An aspartate on a β-strand, with two more aspartates nearby, marks the binding site on this target, a polymerase nucleotidyl transferase domain-containing protein from Hyphomicrobiales. The binder is a 117-residue nanobody. All structures and binding outcomes described here come from computation, and none from measurement.

Target sequence: MRPSAALRARMGAVRAVIARYPVQNPRIFGSASRGDDLDGSDLDLLVDPMETTTLFDLAGLKLELEALLGVAVDIATPLALRSGIDRAIADDLRPL

Starting nanobody: QVQLVESGGGLVQAGGSLRLSCAASGITFIAYSFAWYRQDPGKQRALVARILLGGSAYYDDSVKGRFTISRDNAKNTVHLQMNSLKPEDTAVYYCNAVPVLTGTQYWGQGTQVTVSS

This is the structural model for those sequences.
């Protein structure tokens, strides 16, 4: 199943999962955001970490969303994307 | 101490291929986003490719379809496979690592890639 289709079908559940983690401002980018994703594409999710966020929180979020959606999920933060690609990603950002 | 060591650069004919490697030490590798940058003399470093924690890759338009970034979490290495090389790809290539929770940028020493016509 395409990540964009899985997300559309389960948007309410996705938001509920994200709300249980110490992250803010979830948005997608990349092929799923543009709608040119294929079966086997990742869902690229950008979140803002909080002061208390740990790597275990990000790993847990990734795994829980993958179980819910049945597609691969990749987690990014703004701090890791500061250089060069940010304009292309900014154009693709879609809030959840 | 974070260290990034690039290797695999060299001289190659146009149309040829090179594979760059970046060996990372002193970090929790899976917590980092990695990138390759390149720098022409007199210019600022420009992003070539980025790979996210889960393996999603993003490319500058000038290298899309020719270059492939990858990461090997078991070996703590990042690679850049460069195919169909052009003279305009001639540059010093730098490995960049950024931890996703703090954003501190770490850089390697660079490796020279020279593509002759």
């Amino acid at each position: 199943m395409r990540p964009s289709a899985a997300l559309r079908a389960r948007m309410g559940a996705v938001r509920a999962v994200i709300a249980r983690y110490p992250v803010q401002n979830p948005r997608i980018f990349g092929s799923a955001s543009r709608g040119d994703d294929l079966d086997g594409s990742d869902l690229d999710l950008l979140v803002d970490p909080m002061e208390t966020t740990t790597l275990f929180d990000l790993a847990g979020l990734k795994l829980e969303l993958e179980a819910l959606l049945g597609v691969a999920v990749d987690i990014a933060t703004p701090l890791a994307l500061r250089s060069g690609i940010d304009r292309a990603i900014a154009d693709d950002l879609r809030p959840l | 101490q974070v260290q990034l060591v690039e290797s695999g650069g060299g001289l190659v004919q146009a149309g040829g291929s090179l594979r760059l490697s970046c060996a990372a030490s002193g970090i929790t590798f899976i917590a980092y986003s990695f990138a390759w940058y390149r720098q022409d003399p007199g210019k600022q470093r420009a992003l070539v490719a980025r790979i996210l924690l889960g393996g999603s890759a993003y490319y500058d338009d000038s290298v899309k379809g020719r270059f492939t970034i990858s990461r090997d979490n078991a070996k703590n290495t990042v690679h850049l496979q460069m195919n169909s090389l052009k003279p305009e790809d001639t540059a010093v290539y730098y490995c960049n690592a950024v931890p996703v929770l703090t954003g501190t940028q770490y850089w390697g020493q660079g490796t020279q890639v020279t593509v002759s016509s």

Numbering is sequential along each chain and follows no antibody scheme. At the start, the nanobody's CDR2 loop meets target Asp74, Asp42 and Asp44, while CDR1 touches target Leu55 and CDR3 reaches from there to Ala80. Each design applies its swaps to the incumbent, the best nanobody so far.

Design 1, with leucine 52 to tyrosine and glycines 54 and 55 to arginine in CDR2, is predicted to bind worse. Both arginines form salt bridges with target Asp42, but Tyr52 trades packing against target Asp74 for nonpolar contacts, and binder Tyr58 loses target Phe29 and Asp44. The new charge pairs apparently do not repay that disruption.

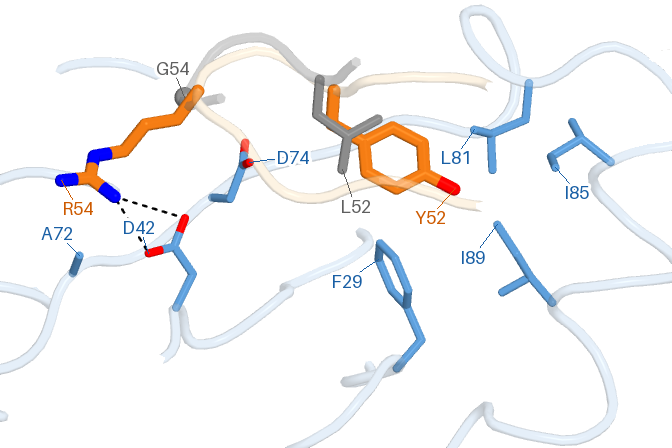
Leucine 52 to tyrosine and glycine 54 to arginine near target Phe29, Asp42 and Asp74, with old side chains gray, new ones orange and target residues blue. Only one of the repeated predictions is pictured each time, with dashes for its possible hydrogen bonds; the description keeps to bonds found in a majority of the models.

Carrying leucine 101 to glycine in CDR3, the modelled complex of design 2 appears far less stable than the incumbent's. The leucine rests against target Pro49, Thr53, Thr54 and Leu55. Glycine has no side chain to cover that patch, which may be why no reliable pose emerges.

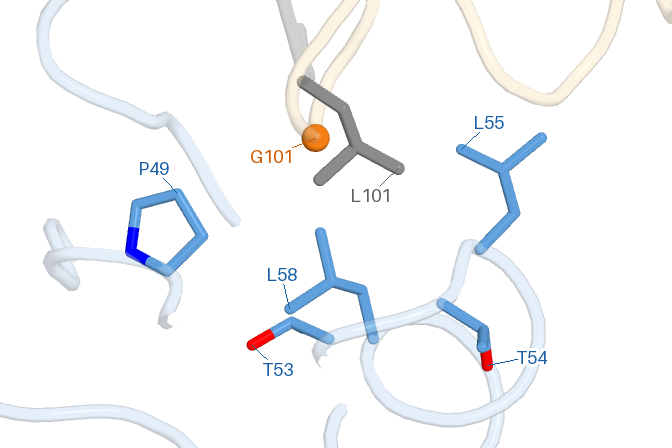
Leucine 101 to glycine beside target Pro49, Thr53, Thr54 and Leu55.

In design 3, the computed effect of leucine 53 to tyrosine, threonine 102 to tryptophan and glycine 103 to leucine is a large reduction in binding. The original residues only graze the target, position 53 at Asp74 and Ile75 and the CDR3 pair at Leu79. Added bulk may be the problem, but the new pose is too uncertain to tell.

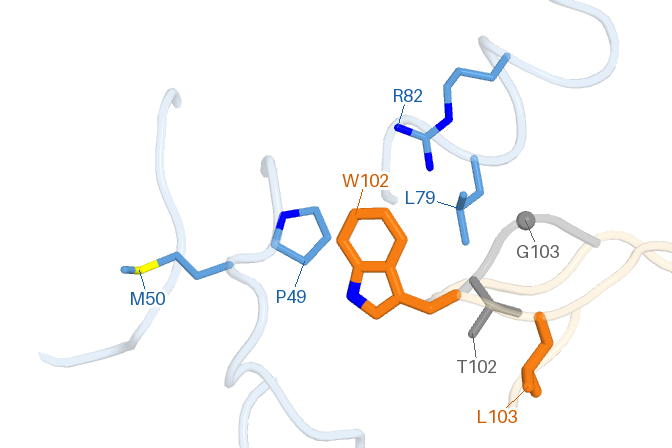
Threonine 102 to tryptophan and glycine 103 to leucine near target Pro49, Leu79 and Arg82.

Design 4 combines serine 33 to leucine, serine 56 to tyrosine and threonine 102 to tyrosine, and is expected to bind much worse. Binder Ser56 hydrogen-bonds to target Asp42, Asp44 and Asp74, whereas the other two positions hardly touch the target. A ring in that acidic cluster is the natural suspect, though no dependable structure confirms it.

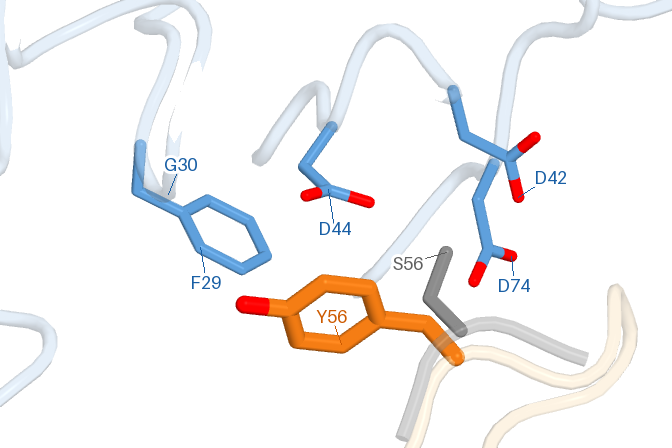
Serine 56 to tyrosine among target Asp42, Asp44 and Asp74.

With leucine 52 to valine, glycine 55 to tyrosine and tyrosine 58 to phenylalanine, design 5 gives a far less stable predicted complex. The swaps shorten a side chain lying on target Phe29, add bulk where the backbone bonds to target Asp74, and remove a hydroxyl suited to target Asp44. The pose is unresolved, and their effects cannot be separated.

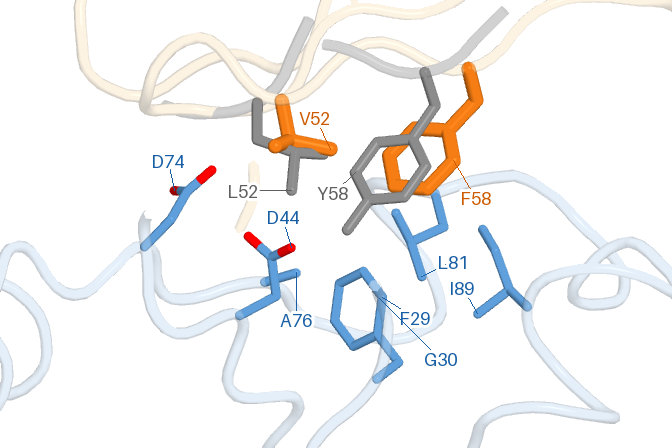
Tyrosine 58 to phenylalanine and leucine 52 to valine near target Phe29, Asp44 and Asp74.

The effect of serine 56 to arginine alone, in design 6, is a steep fall in predicted binding. A positive charge might seem ideal among the target's aspartates, yet the nanobody can no longer be placed with confidence. Arginine is probably too long to reproduce serine's close hydrogen bonds.

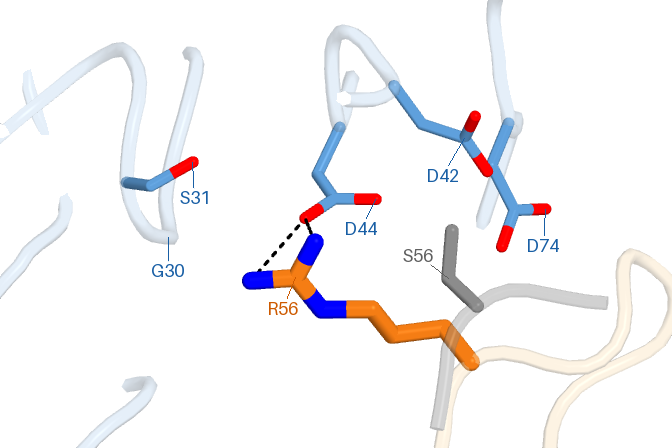
Serine 56 to arginine beside target Asp42, Asp44 and Asp74.

Design 7, with arginine 50 to tyrosine, serine 56 to tyrosine and tyrosine 58 to isoleucine, is predicted to bind far worse. It replaces the CDR2 side chains that hydrogen-bond to the target's Ala80 backbone and aspartate cluster. No credible pose results, so the loss cannot be traced to one contact.

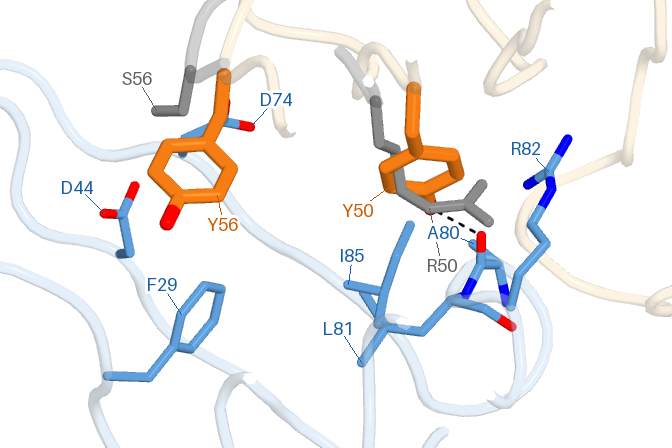
Serine 56 to tyrosine and arginine 50 to tyrosine near target Asp44, Asp74, Ala80 and Leu81.

Carrying leucine 52 to isoleucine, tyrosine 58 to tryptophan and leucine 101 to tyrosine, design 8 appears much less stable in the computed complex. The first two positions normally pack against target Phe29, and the third against the patch around target Thr53. The new geometry is uncertain, but simply keeping large side chains here seems insufficient.

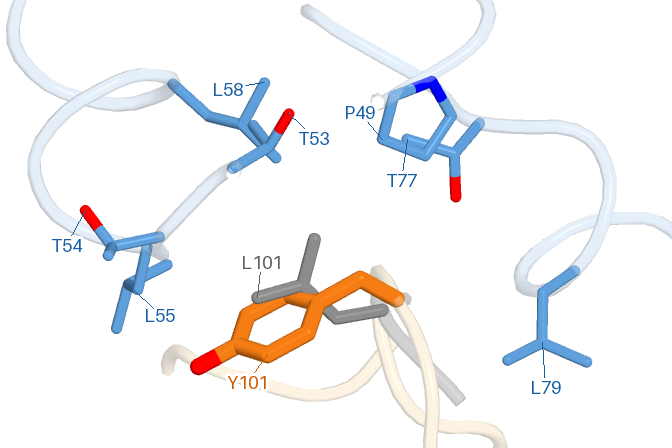
Leucine 101 to tyrosine beside target Pro49, Thr53, Thr54 and Leu55.

In design 9, the predicted effect of tyrosine 58 to tryptophan on its own is a large loss of binding. The tyrosine lies against target Phe29 and Gly30 while hydrogen-bonding to Asp44. Tryptophan yields no settled pose, plausibly because its larger ring system, lacking the hydroxyl, cannot do both jobs.

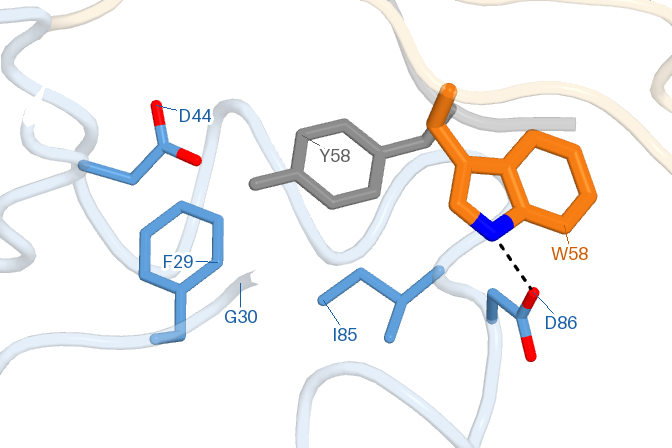
Tyrosine 58 to tryptophan near target Phe29, Gly30 and Asp44.

Design 10 swaps leucine 53 to threonine and is expected to bind worse. The leucine only brushes target Asp74 and Ile75, and the variant's placement is unreliable, so the contacts do not explain the result.

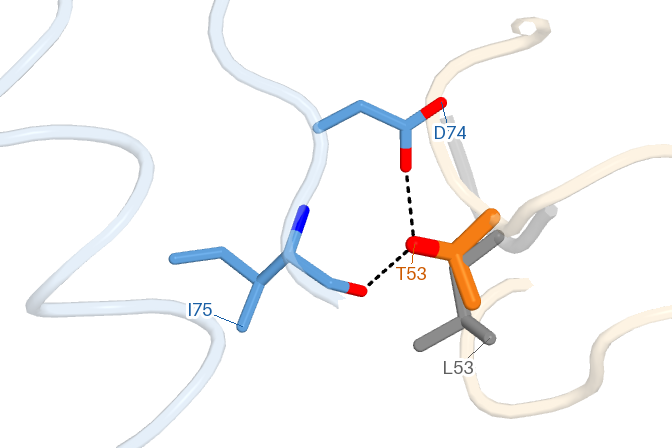
Leucine 53 to threonine beside target Asp74 and Ile75.

With serine 56 to leucine, valine 98 to isoleucine and glycine 103 to serine, the modelled complex of design 11 looks far less stable. Leucine's side chain cannot hydrogen-bond to the target's aspartates, a likely cost. Without a trustworthy pose, the role of the CDR3 swaps near target Leu79 and Ala80 remains open.

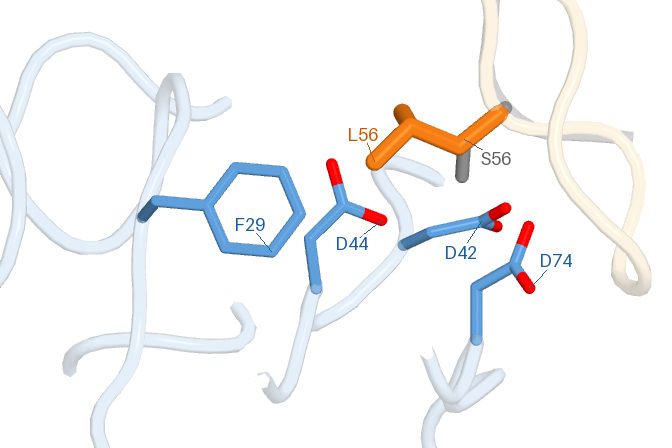
Serine 56 to leucine, laid onto the incumbent's pose, among target Asp42, Asp44 and Asp74.

In design 12, the computed effect of serine 33 to threonine, arginine 50 to phenylalanine and valine 98 to isoleucine is a large improvement in binding. Position 50 gives up target Leu81 and a hydrogen bond to the Ala80 backbone, packing instead against target Ile85 and Ile89, helix residues whose nonpolar surface suits an aromatic ring. Thr33 still skims target Ala80, and Ile98 packs against it as valine does.

Elsewhere, binder Tyr37 gains a hydrogen bond to the target Ser83 backbone, Leu52 reaches target Asp44, and the Leu53 backbone bonds to target Asp74, while Tyr58 leaves target Ile85. Phe50 shows the clearest change, but no swap is isolated. All three are carried forward in the new incumbent.

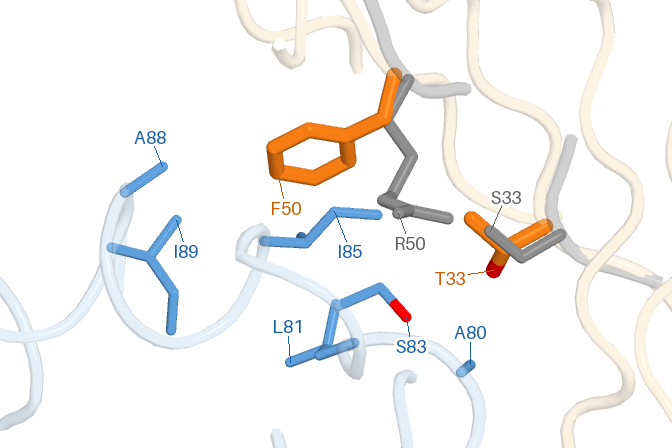
Arginine 50 to phenylalanine and serine 33 to threonine near target Ala80, Ile85 and Ile89.

Design 13, with leucine 52 to asparagine, is predicted to bind worse than this incumbent. Asparagine hydrogen-bonds to target Asp74 and the Ile75 backbone but abandons leucine's packing against target Phe29 and Asp44. Binder Phe50 also loses target Ile89, and Leu53 its backbone bond. Nonpolar packing seems worth more here than the added polar contacts.

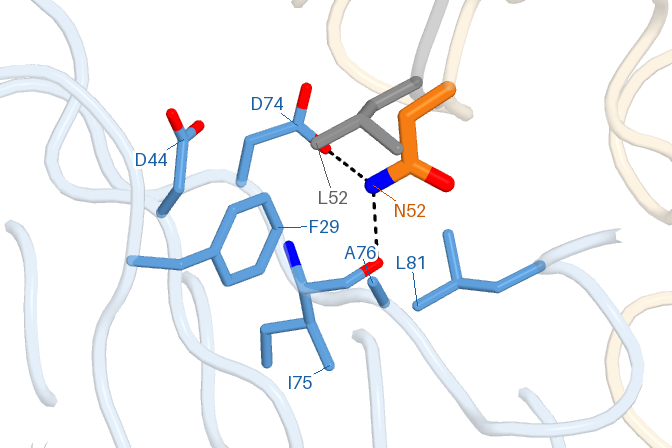
Leucine 52 to asparagine near target Phe29, Asp44, Asp74 and Ile75.

Carrying leucine 52 to isoleucine, leucine 53 to lysine and serine 56 to alanine, design 14 forms a far less stable predicted complex. All three positions contact target Asp74 in the incumbent, and the variant has no well-defined pose. Alanine is small but lacks serine's hydroxyl, which may contribute alongside the other swaps.

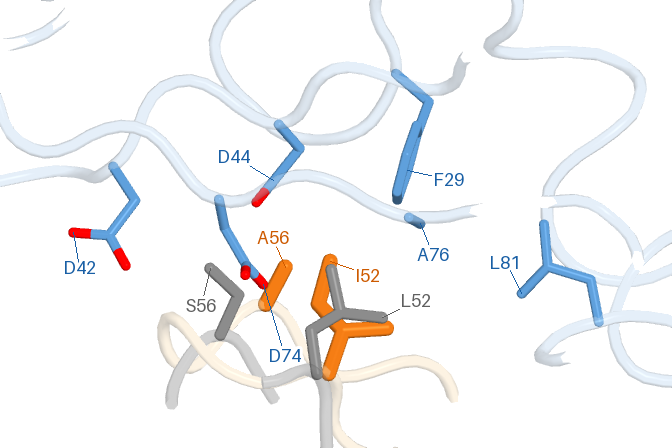
Leucine 52 to isoleucine and serine 56 to alanine near target Phe29, Asp42, Asp44 and Asp74.

The effect of threonine 33 to serine, phenylalanine 50 to arginine and leucine 53 to isoleucine, in design 15, is a large reduction in modelled binding. Arg50 hydrogen-bonds to target Ser83 and the Ala80 backbone in place of the ring's packing against target Ile85 and Ile89, and Ile53 loses the backbone bond to target Asp74. This supports a role for Phe50 or Thr33 in the earlier gain, although the swap at 53 clouds the comparison.

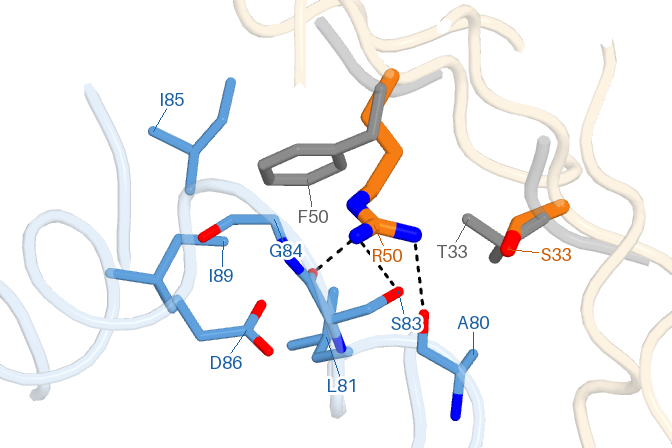
Phenylalanine 50 to arginine and threonine 33 to serine near target Ala80, Ser83, Ile85 and Ile89.

Design 16, with glycine 55 to serine, serine 56 to arginine and tyrosine 58 to arginine, is expected to bind much worse. The original residues form a hydrogen-bond network with the target's aspartates, and no convincing arrangement replaces it. Opposite charge again seems a poor substitute for fit.

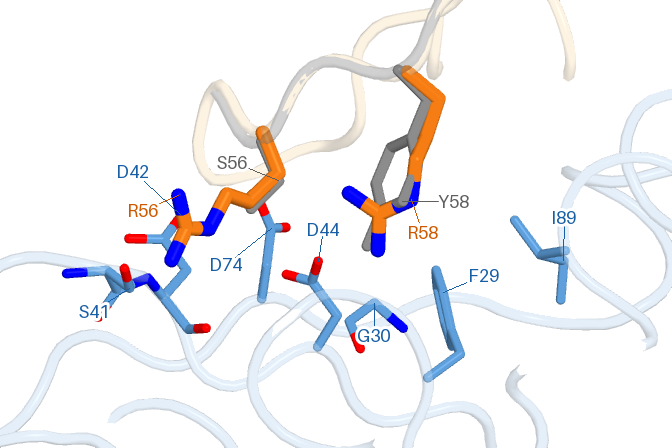
Tyrosine 58 to arginine and serine 56 to arginine, laid onto the incumbent's pose, near target Phe29, Asp42, Asp44 and Asp74.

With serine 56 to histidine alone, the computed complex of design 17 appears far less stable. Histidine packs against the target's aspartates and keeps a hydrogen bond to Asp44, but the side-chain bonds to Asp42 and Asp74 disappear. Binder Phe50, Leu52 and Leu53 also lose contacts, suggesting that the ring unsettles CDR2.

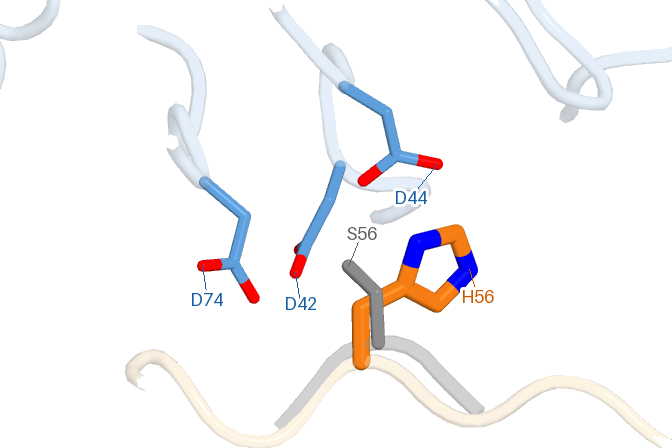
Serine 56 to histidine among target Asp42, Asp44 and Asp74.

In design 18, the predicted effect of proline 99 to asparagine in CDR3 is an improvement in binding. Proline packs against target Leu79, whereas asparagine only grazes target Ala80, so the benefit is probably indirect, perhaps through a less constrained loop. In CDR1, Ile30 gains target Leu55, and Thr33 packs against target Ala80 and hydrogen-bonds to its backbone. Binder Leu101 loses target Leu55 and Leu58, and Tyr37 its bond to the target Ser83 backbone. The swap is kept.

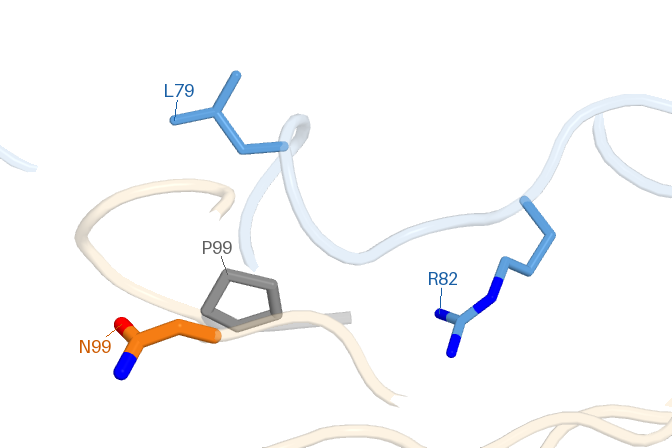
Proline 99 to asparagine near target Leu79 and Arg82.

Design 18 is the best overall, with a confidently modelled interface and far better predicted binding than the start. It carries serine 33 to threonine, arginine 50 to phenylalanine, valine 98 to isoleucine and proline 99 to asparagine.

Final nanobody: QVQLVESGGGLVQAGGSLRLSCAASGITFIAYTFAWYRQDPGKQRALVAFILLGGSAYYDDSVKGRFTISRDNAKNTVHLQMNSLKPEDTAVYYCNAINVLTGTQYWGQGTQVTVSS

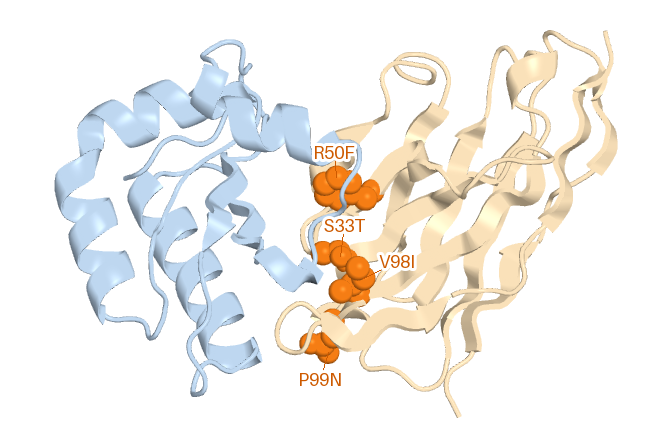
The whole final complex, with the target pale blue, the binder pale orange and the side chains that differ from the start as orange spheres.

The predictions favor a binder whose CDR2 backbone, from 53 to 56, hydrogen-bonds to target Asp74, with a small hydroxyl side chain at 56 among the aspartates. Around this core they favor leucine at 52 and tyrosine at 58 against target Phe29 and Asp44, leucine at 53, and leucine at 101 over target Pro49, Thr53 and Thr54. They also prefer phenylalanine at 50 against target Ile85 and Ile89, as a set with threonine at 33 and isoleucine at 98, and asparagine over proline at 99. In the final model, binder positions 33, 35, 37, 47, 50, 96 and 98 gather around target Arg82. The predictions disfavor bulk at 56, arginines aimed at the acidic cluster, tryptophan at 58, and giving up nonpolar packing at 52 or 101.